Tuning a nanobody against a bacterial DUF503 domain-containing protein

The nanobody covers a patch of this bacterial DUF503 domain-containing protein where a helix lies beside the C-terminal strand. The helix offers polar and charged side chains, while the strand offers valines and backbone groups available for hydrogen bonding.

Target sequence: MVVASQTWELSLHGCASLKQKRSVIRSLRDRLRSKFNVSVAETGLQDVHARALLTIAVVSSDGRLVQSVLDKADRLVEEHGVATIVRVDREVY

Starting nanobody: QVQLQESGGGLVQAGGSLRLSCTASGRAAGIYQMGWFRQAPGKDREFVAAIRSSGRRTDNAGSVKGRFTISRDNAKNTVYLQMNSLKPEDTAVYYCAAQNRFSYVDPEEYDYWGQGTQVTVSS

The predicted pose of the binder on its target:
């Protein structure tokens, strides 16, 4: 059994309000859930409109599948275009 | 734990080429980035190149740009350093390194290290 998480710290230069941020983060969460079998949530910086912490979690019996999901999710977030990744933390439990 | 094993070092004449390999084993699923550092006798360990686990993004030190290429085989958890147009200044012990986080060139930010492989470039 392999359980892992990946947290992105995102910069949202175009967002002037928490309302605009919520829209961007909801889009990312919905796309991650749609494409991958992961749990996803905003896990920090909720009160900062120009930044966010977004975390996914994944469980599988196959460590290569876990790594593949984390890599593909990273690519999805990077290619989204509205948010800039400024830090990533990956954990395997 | 993650274990890193380098191979491919050796003696080569200036202008020649070598290809280094580094294979990650153990709990390698957590690795976000792998890279290469080098250390010449009496000098600090310096950054050479790094690649994300996805294989998409690479970074190279300015001193090796255009000559060294880092690449990755995701199925084998193996990273390669293709070193072309080698110079005597490239003589060093080359270390593979890995980390679970975003790209840093600072050796203090890397979590795992190999034992090193010697590259010697003769004039």
């Amino acid at each position: 059994m392999v359980v892992a998480s990946q947290t992105w710290e995102l910069s949202l230069h175009g967002c002037a309000s928490l309302k605009q941020k919520r829209s961007v983060i909801r889009s990312l969460r919905d796309r991650l859930r749609s494409k991958f079998n992961v749990s996803v949530a905003e896990t920090g910086l909720q009160d900062v409109h120009a930044r966010a912490l977004l975390t996914i979690a994944v469980v599988s019996s196959d460590g290569r599948l876990v790594q593949s999901v984390l890599d593909k999710a990273d690519r999805l977030v990077e290619e989204h275009g509205v948010a800039t990744i400024v830090r990533v933390d990956r954990e395997v439990y | 734990q993650v274990q890193l094993q380098e191979s491919g070092g050796g003696l080569v004449q200036a202008g020649g080429s070598l290809r280094l390999s580094c294979t990650a084993s153990g709990r390698a699923a957590g690795i976000y980035q792998m890279g290469w550092f080098r250390q010449a006798p009496g000098k600090d360990r310096e950054f050479v190149a790094a690649i994300r686990s996805s294989g998409r993004r690479t970074d190279n030190a300015g001193s090796v740009k255009g000559r060294f290429t880092i690449s990755r085989d995701n199925a084998k958890n193996t990273v390669y350093l293709q070193m072309n147009s080698l110079k005597p200044e490239d003589t060093a012990v080359y270390y593979c390194a890995a980390q679970n986080r975003f790209s840093y060139v600072d050796p203090e930010e890397y979590d795992y290290w190999g034992q090193g492989t010697q590259v010697t470039v003769s004039s």

All structures here are computed, and each mutation's effect is inferred from those predictions rather than measured. Numbering is sequential along each chain, not by an antibody scheme.

Initially, the backbones of binder I31 and N100 hydrogen-bond to target R90, and that of F102 to target V88. On the helix, binder Y32 hydrogen-bonds to target D74, and R52 forms salt bridges with target D74 and E78. Each variant is built on the best design so far and compared with it.

A28Y/I31G, in CDR1, comes out behind the starting design in the prediction. A28 only grazes target Q67, and the variant cannot be placed reliably. Tyrosine may be too bulky, or glycine may loosen the backbone that meets target R90.

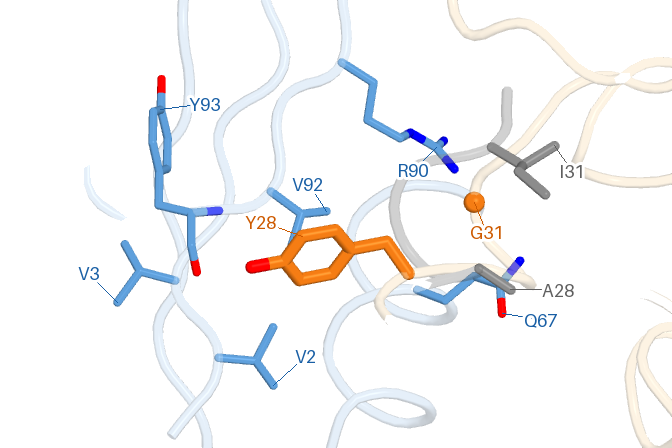
A28Y/I31G overlaid on the earlier pose near target Q67, R90 and V92, with old side chains gray, new ones orange and target residues blue. Here and below, any dashes link polar atoms that lie close in one sampled model; the text counts only contacts that most of the models share.

A28T/S53L/F102N comes out ahead in the prediction and is carried forward. In CDR3, N102 still rests against target R87 and V88, but replaces the backbone pairing with hydrogen bonds to the main chain of target V86 and V88, a job that suits an amide side chain. T28 gains a backbone hydrogen bond to target Q67, and S54 now bonds to target D74. These gains may outweigh the loss of S53's bonds to target D71 and R90 and of R56's salt bridge to target E79.

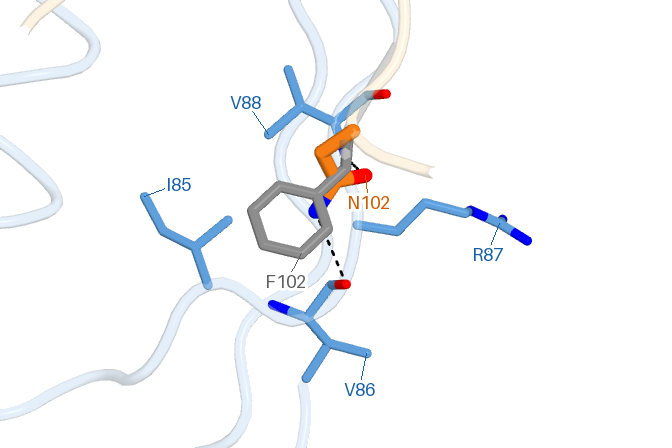
F102N beside target V86, R87 and V88.

With G30A/R56G, predicted affinity rises, and both mutations stay. Alanine's methyl group settles against target V92, which glycine hardly reaches, and binder R27 now leans on that valine too. Position 56 has no lasting contact either way, so nonpolar packing is a plausible, though not isolated, cause.

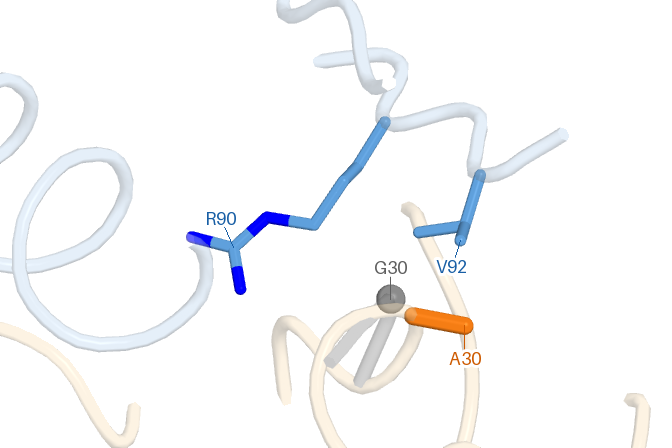
G30A beside target R90 and V92.

R27K/A30M/Y32F makes the modelled interaction much weaker, with no dependable pose. Phenylalanine lacks the hydroxyl that bonds to target D74, methionine may crowd target V92, and lysine may not reproduce R27's bonds to the backbone of target V92 and Y93.

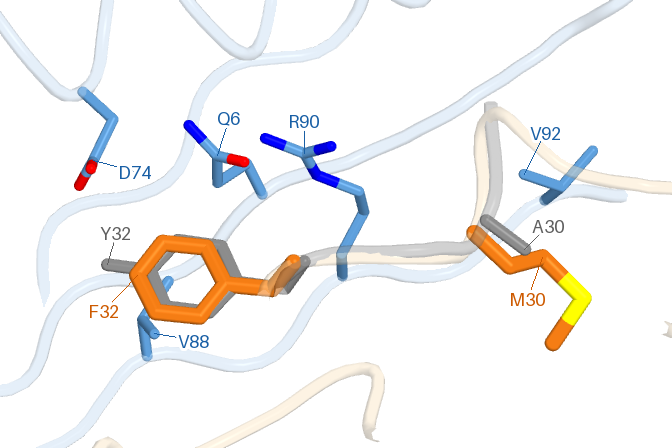
Y32F and A30M with target D74, V88 and V92.

R27E/S54R falls far behind in the prediction, and its placement is uncertain. Glutamate cannot donate R27's hydrogen bonds to the target backbone. S54 sits close against target D71 and D74, where arginine may be too large despite its complementary charge.

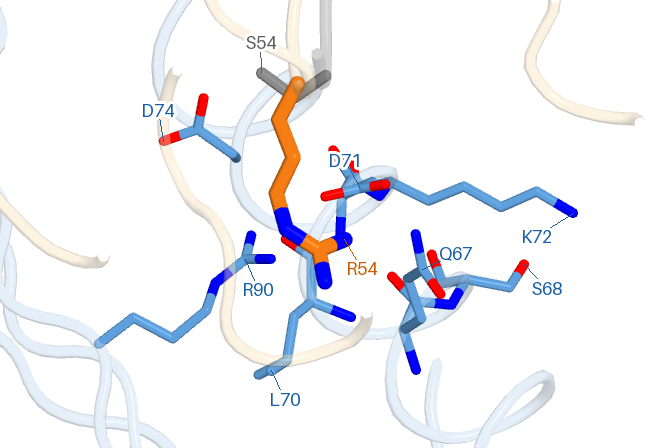
S54R overlaid on the earlier pose near target D71 and D74.

Predicted affinity drops sharply with A30D/I31V/Y32F. No reliable complex emerges, but aspartate would put a charge against nonpolar target V92, and the hydroxyl for target D74 is again missing. I31 binds through its backbone, so the contacts say little about valine.

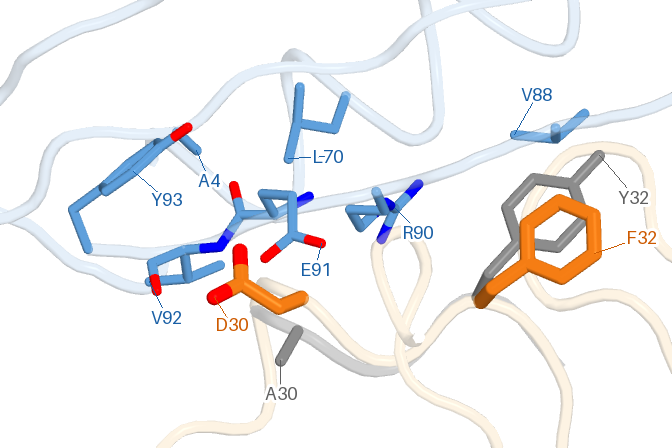
Y32F and A30D overlaid on the earlier pose near target V88, R90 and V92.

A29D/N102Q is much less likely to bind, by the model, which finds no convincing arrangement. A29 lies against target Q67 and may have little room for a carboxylate. Glutamine keeps N102's amide, but its extra methylene could misalign the bonds to target V86 and V88.

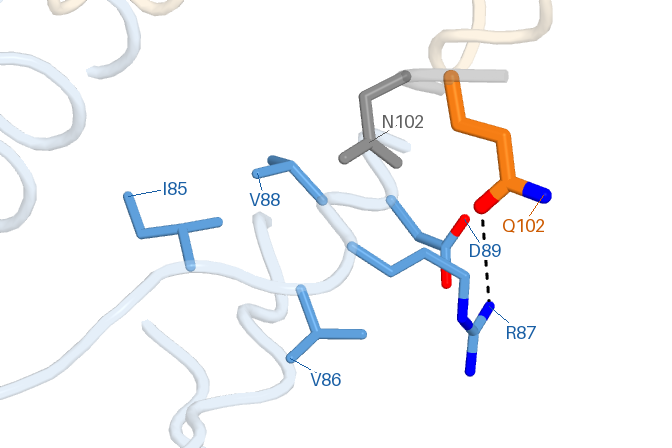
N102Q beside target V86, R87 and V88.

For I31Q/G55P/N102R, the modelled interaction weakens greatly and the pose is unresolved. Arginine replaces the short amide that fits the target strand, while proline could distort CDR2 near target R75.

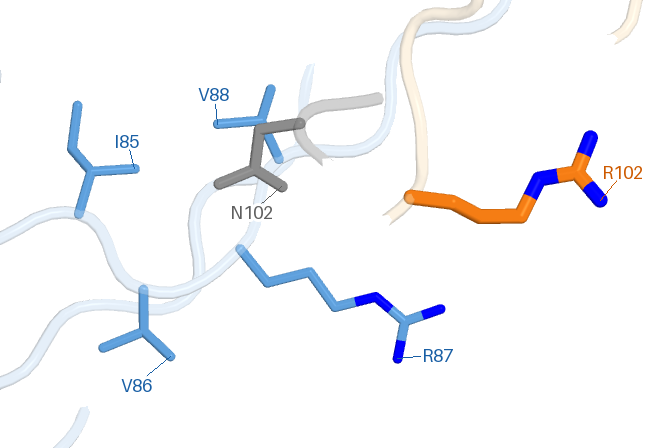
N102R overlaid on the earlier pose along target I85 to V88.

A30G/I31L/N102F, which restores two starting residues, lowers predicted affinity. L31 keeps the backbone bond to target R90, but CDR1 loses its packing against target V92 and its contacts with target Q67. F102 trades asparagine's bonds for backbone pairing with target V88. New contacts from binder Y104 to target V86 and from R101 to target D89 apparently do not compensate.

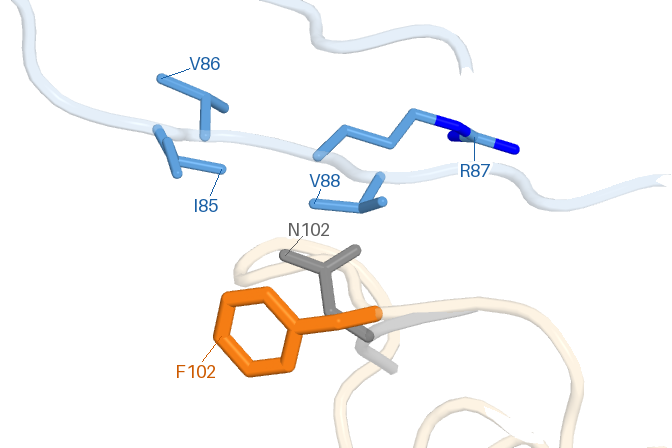
N102F beside target V86, R87 and V88.

I31K/R101Y ends up far behind in the prediction, without a trustworthy pose. I31 bonds through its backbone and R101 only brushes target V88 and D89, so the contacts do not explain the loss.

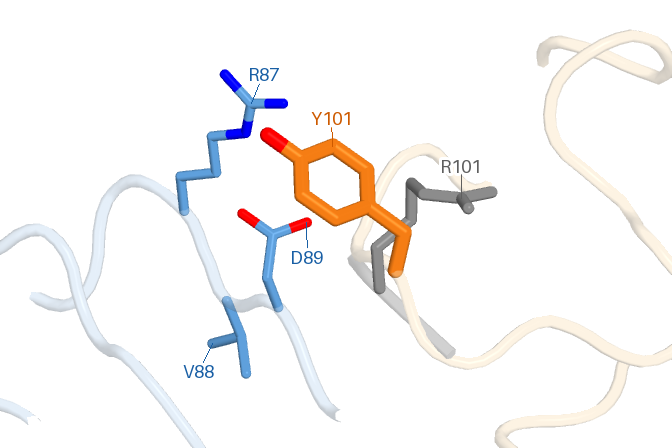
R101Y overlaid on the earlier pose near target R87, V88 and D89.

With Y32F/N102Q, predicted affinity falls steeply and no clear pose remains. Removing a hydroxyl and adding a methylene are small changes, which suggests that the hydrogen bonds to target D74, to the target strand, or to both are exacting.

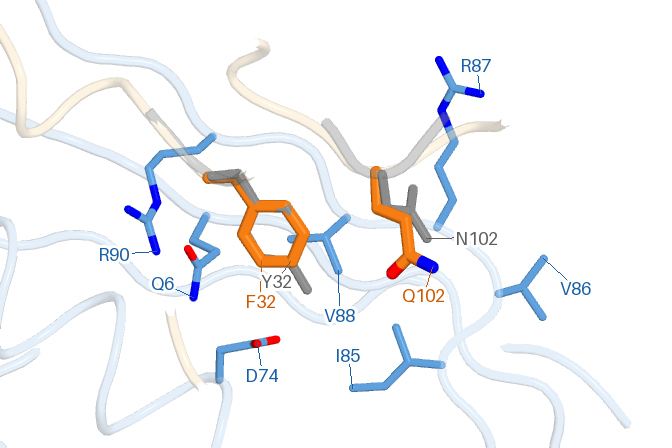
Y32F/N102Q with target D74, V86 and V88.

T28I/N102G leaves the modelled interaction far weaker and the placement doubtful. Neither new side chain can hydrogen-bond, whereas T28 bonds to target Q67 and N102 to target V86 and V88.

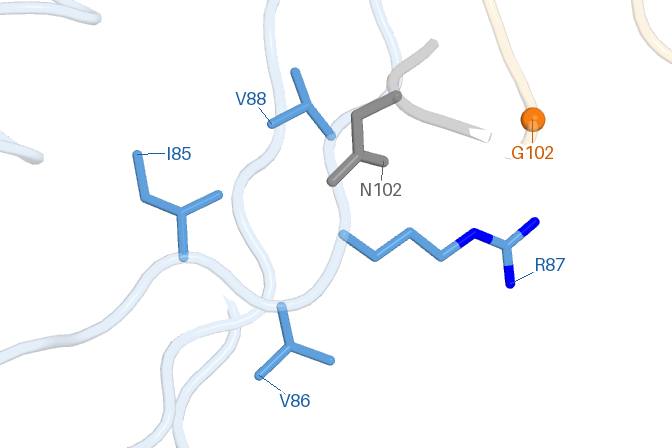
N102G overlaid on the earlier pose along target I85 to V88.

R27M/Q99T strengthens the modelled interaction and becomes the best design so far. Methionine gives up arginine's bonds to the backbone of target V92 and Y93 but still lies against V92, so a nonpolar contact seems sufficient here. Position 99 has no consistent contact before or after, though it could contribute through CDR3's shape.

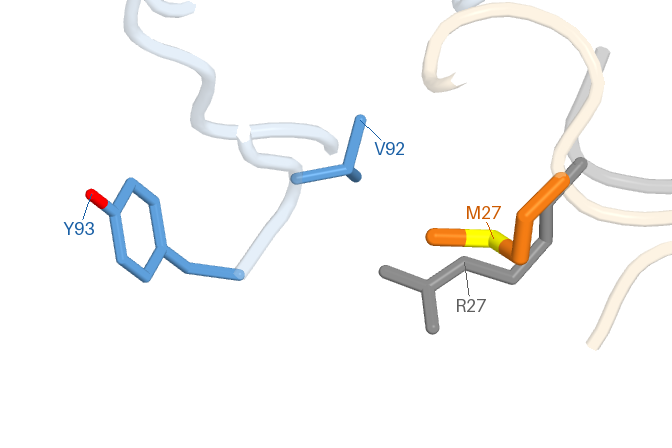
R27M beside target V92 and Y93.

By the model, S54Y/N100Y is far less likely to bind, and it has no settled pose. S54 fits against target D71 and D74, while N100 rests on target R90 and bonds to its backbone. An aromatic ring may overfill either site.

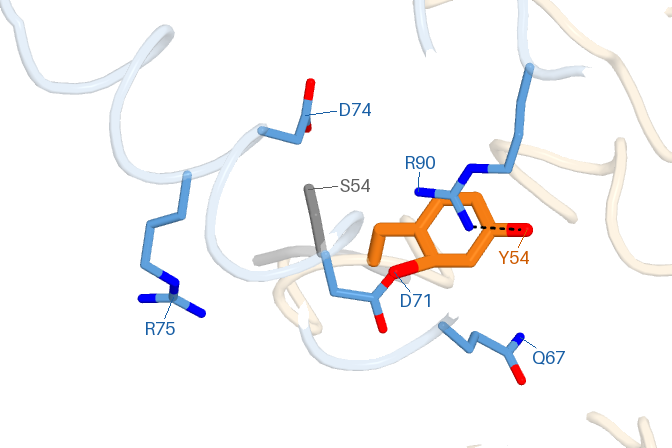
S54Y near target D71, D74 and R75.

A30E/Y32Q brings a large fall in predicted affinity. The nanobody adopts a different pose in which neither new residue holds a contact. Losing A30's packing against target V92 and Y32's against target Q6, D74 and V88 probably unseats CDR1.

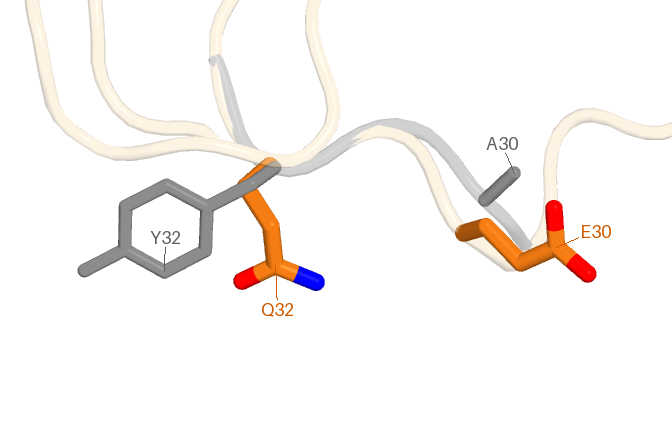
Y32Q and A30E, with the old binder overlaid on the new pose and no target residue near enough to draw.

S54D/R57L trails by a wide margin in the prediction and cannot be positioned with confidence. Aspartate would face target D71 and D74, making repulsion likely. Leucine also removes a positive charge at the fringe of target E78.

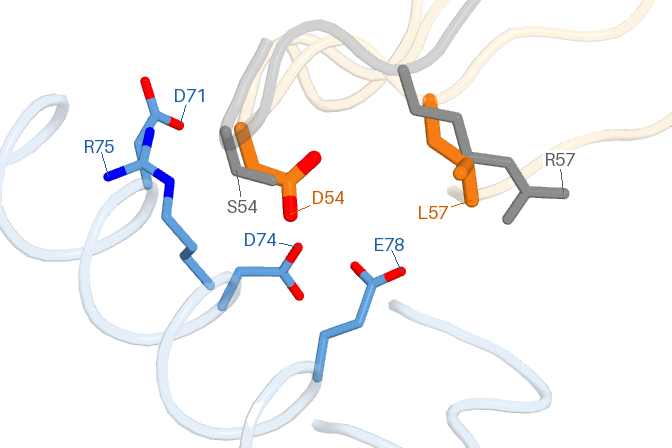
S54D/R57L near target D71, D74 and E78.

The modelled interaction gets much weaker with Y32R/N102P, leaving no credible pose. Arginine lacks the ring that spans helix and strand, and proline has no hydrogen bond donor for target V86 or V88.

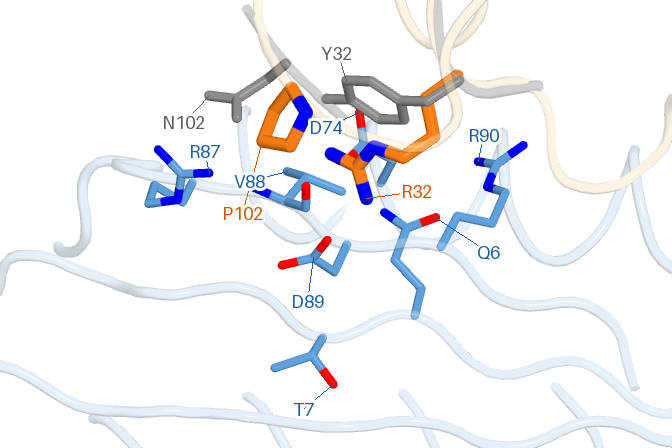
Y32R/N102P overlaid on the earlier pose near target Q6, D74 and V88.

L53I/R57K/N100D sends predicted affinity far down. Positions 53 and 57 remain marginal contacts, and binder R52 gains a salt bridge to target D74. D100 keeps the backbone pairing with target R90 but loses asparagine's additional bond and packing there. That may be the cause, since aspartate lacks the amide donor and brings negative charge near target D89 and E91.

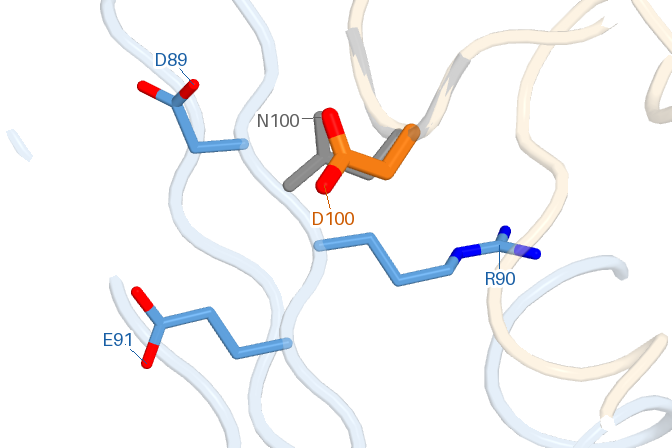
N100D beside target D89, R90 and E91.

R57Y/D111K moves ahead in the prediction and is kept. Y57 loses arginine's glancing contact with target E78, and position 111 has no persistent contact in either form, so direct contacts do not account for the gain.

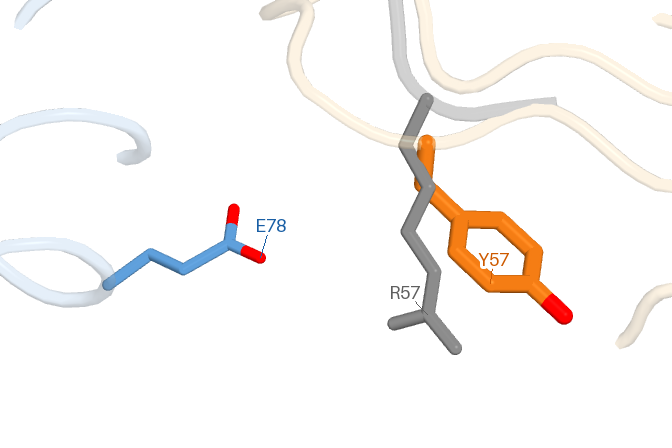
R57Y with target E78.

The overall best design carries R27M/A28T/G30A/S53L/R56G/R57Y/Q99T/F102N/D111K. It comes out far ahead of the start in the prediction, with a confidently modelled interface.

Final nanobody: QVQLQESGGGLVQAGGSLRLSCTASGMTAAIYQMGWFRQAPGKDREFVAAIRLSGGYTDNAGSVKGRFTISRDNAKNTVYLQMNSLKPEDTAVYYCAATNRNSYVDPEEYKYWGQGTQVTVSS

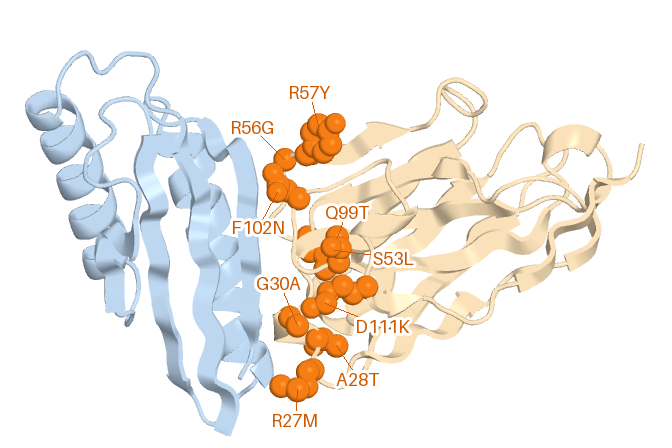
The final complex, with the target pale blue, the binder pale orange and side chains that differ from the start as orange spheres.

Every variant combines mutations, so single-position preferences are inferences. Along the target strand, the predictions favor short amides at binder 100 and 102, bonding to the backbone of target R90, V86 and V88, with R101 resting against target D89. They favor nonpolar packing around target V92, from alanine at 30 and methionine at 27, and keeping I31, whose backbone bonds to target R90.

On the helix, they favor hydroxyl side chains: T28 for target Q67, and Y32 and the small S54 for target D74. Binder A29 and framework N77 also meet target Q67, and R52 pairs with target E78. The predictions argue against acidic residues at 29, 30, 54 or 100, bulky ones at 30, 54 or 100, and replacing Y32 or N102, even with close chemical relatives.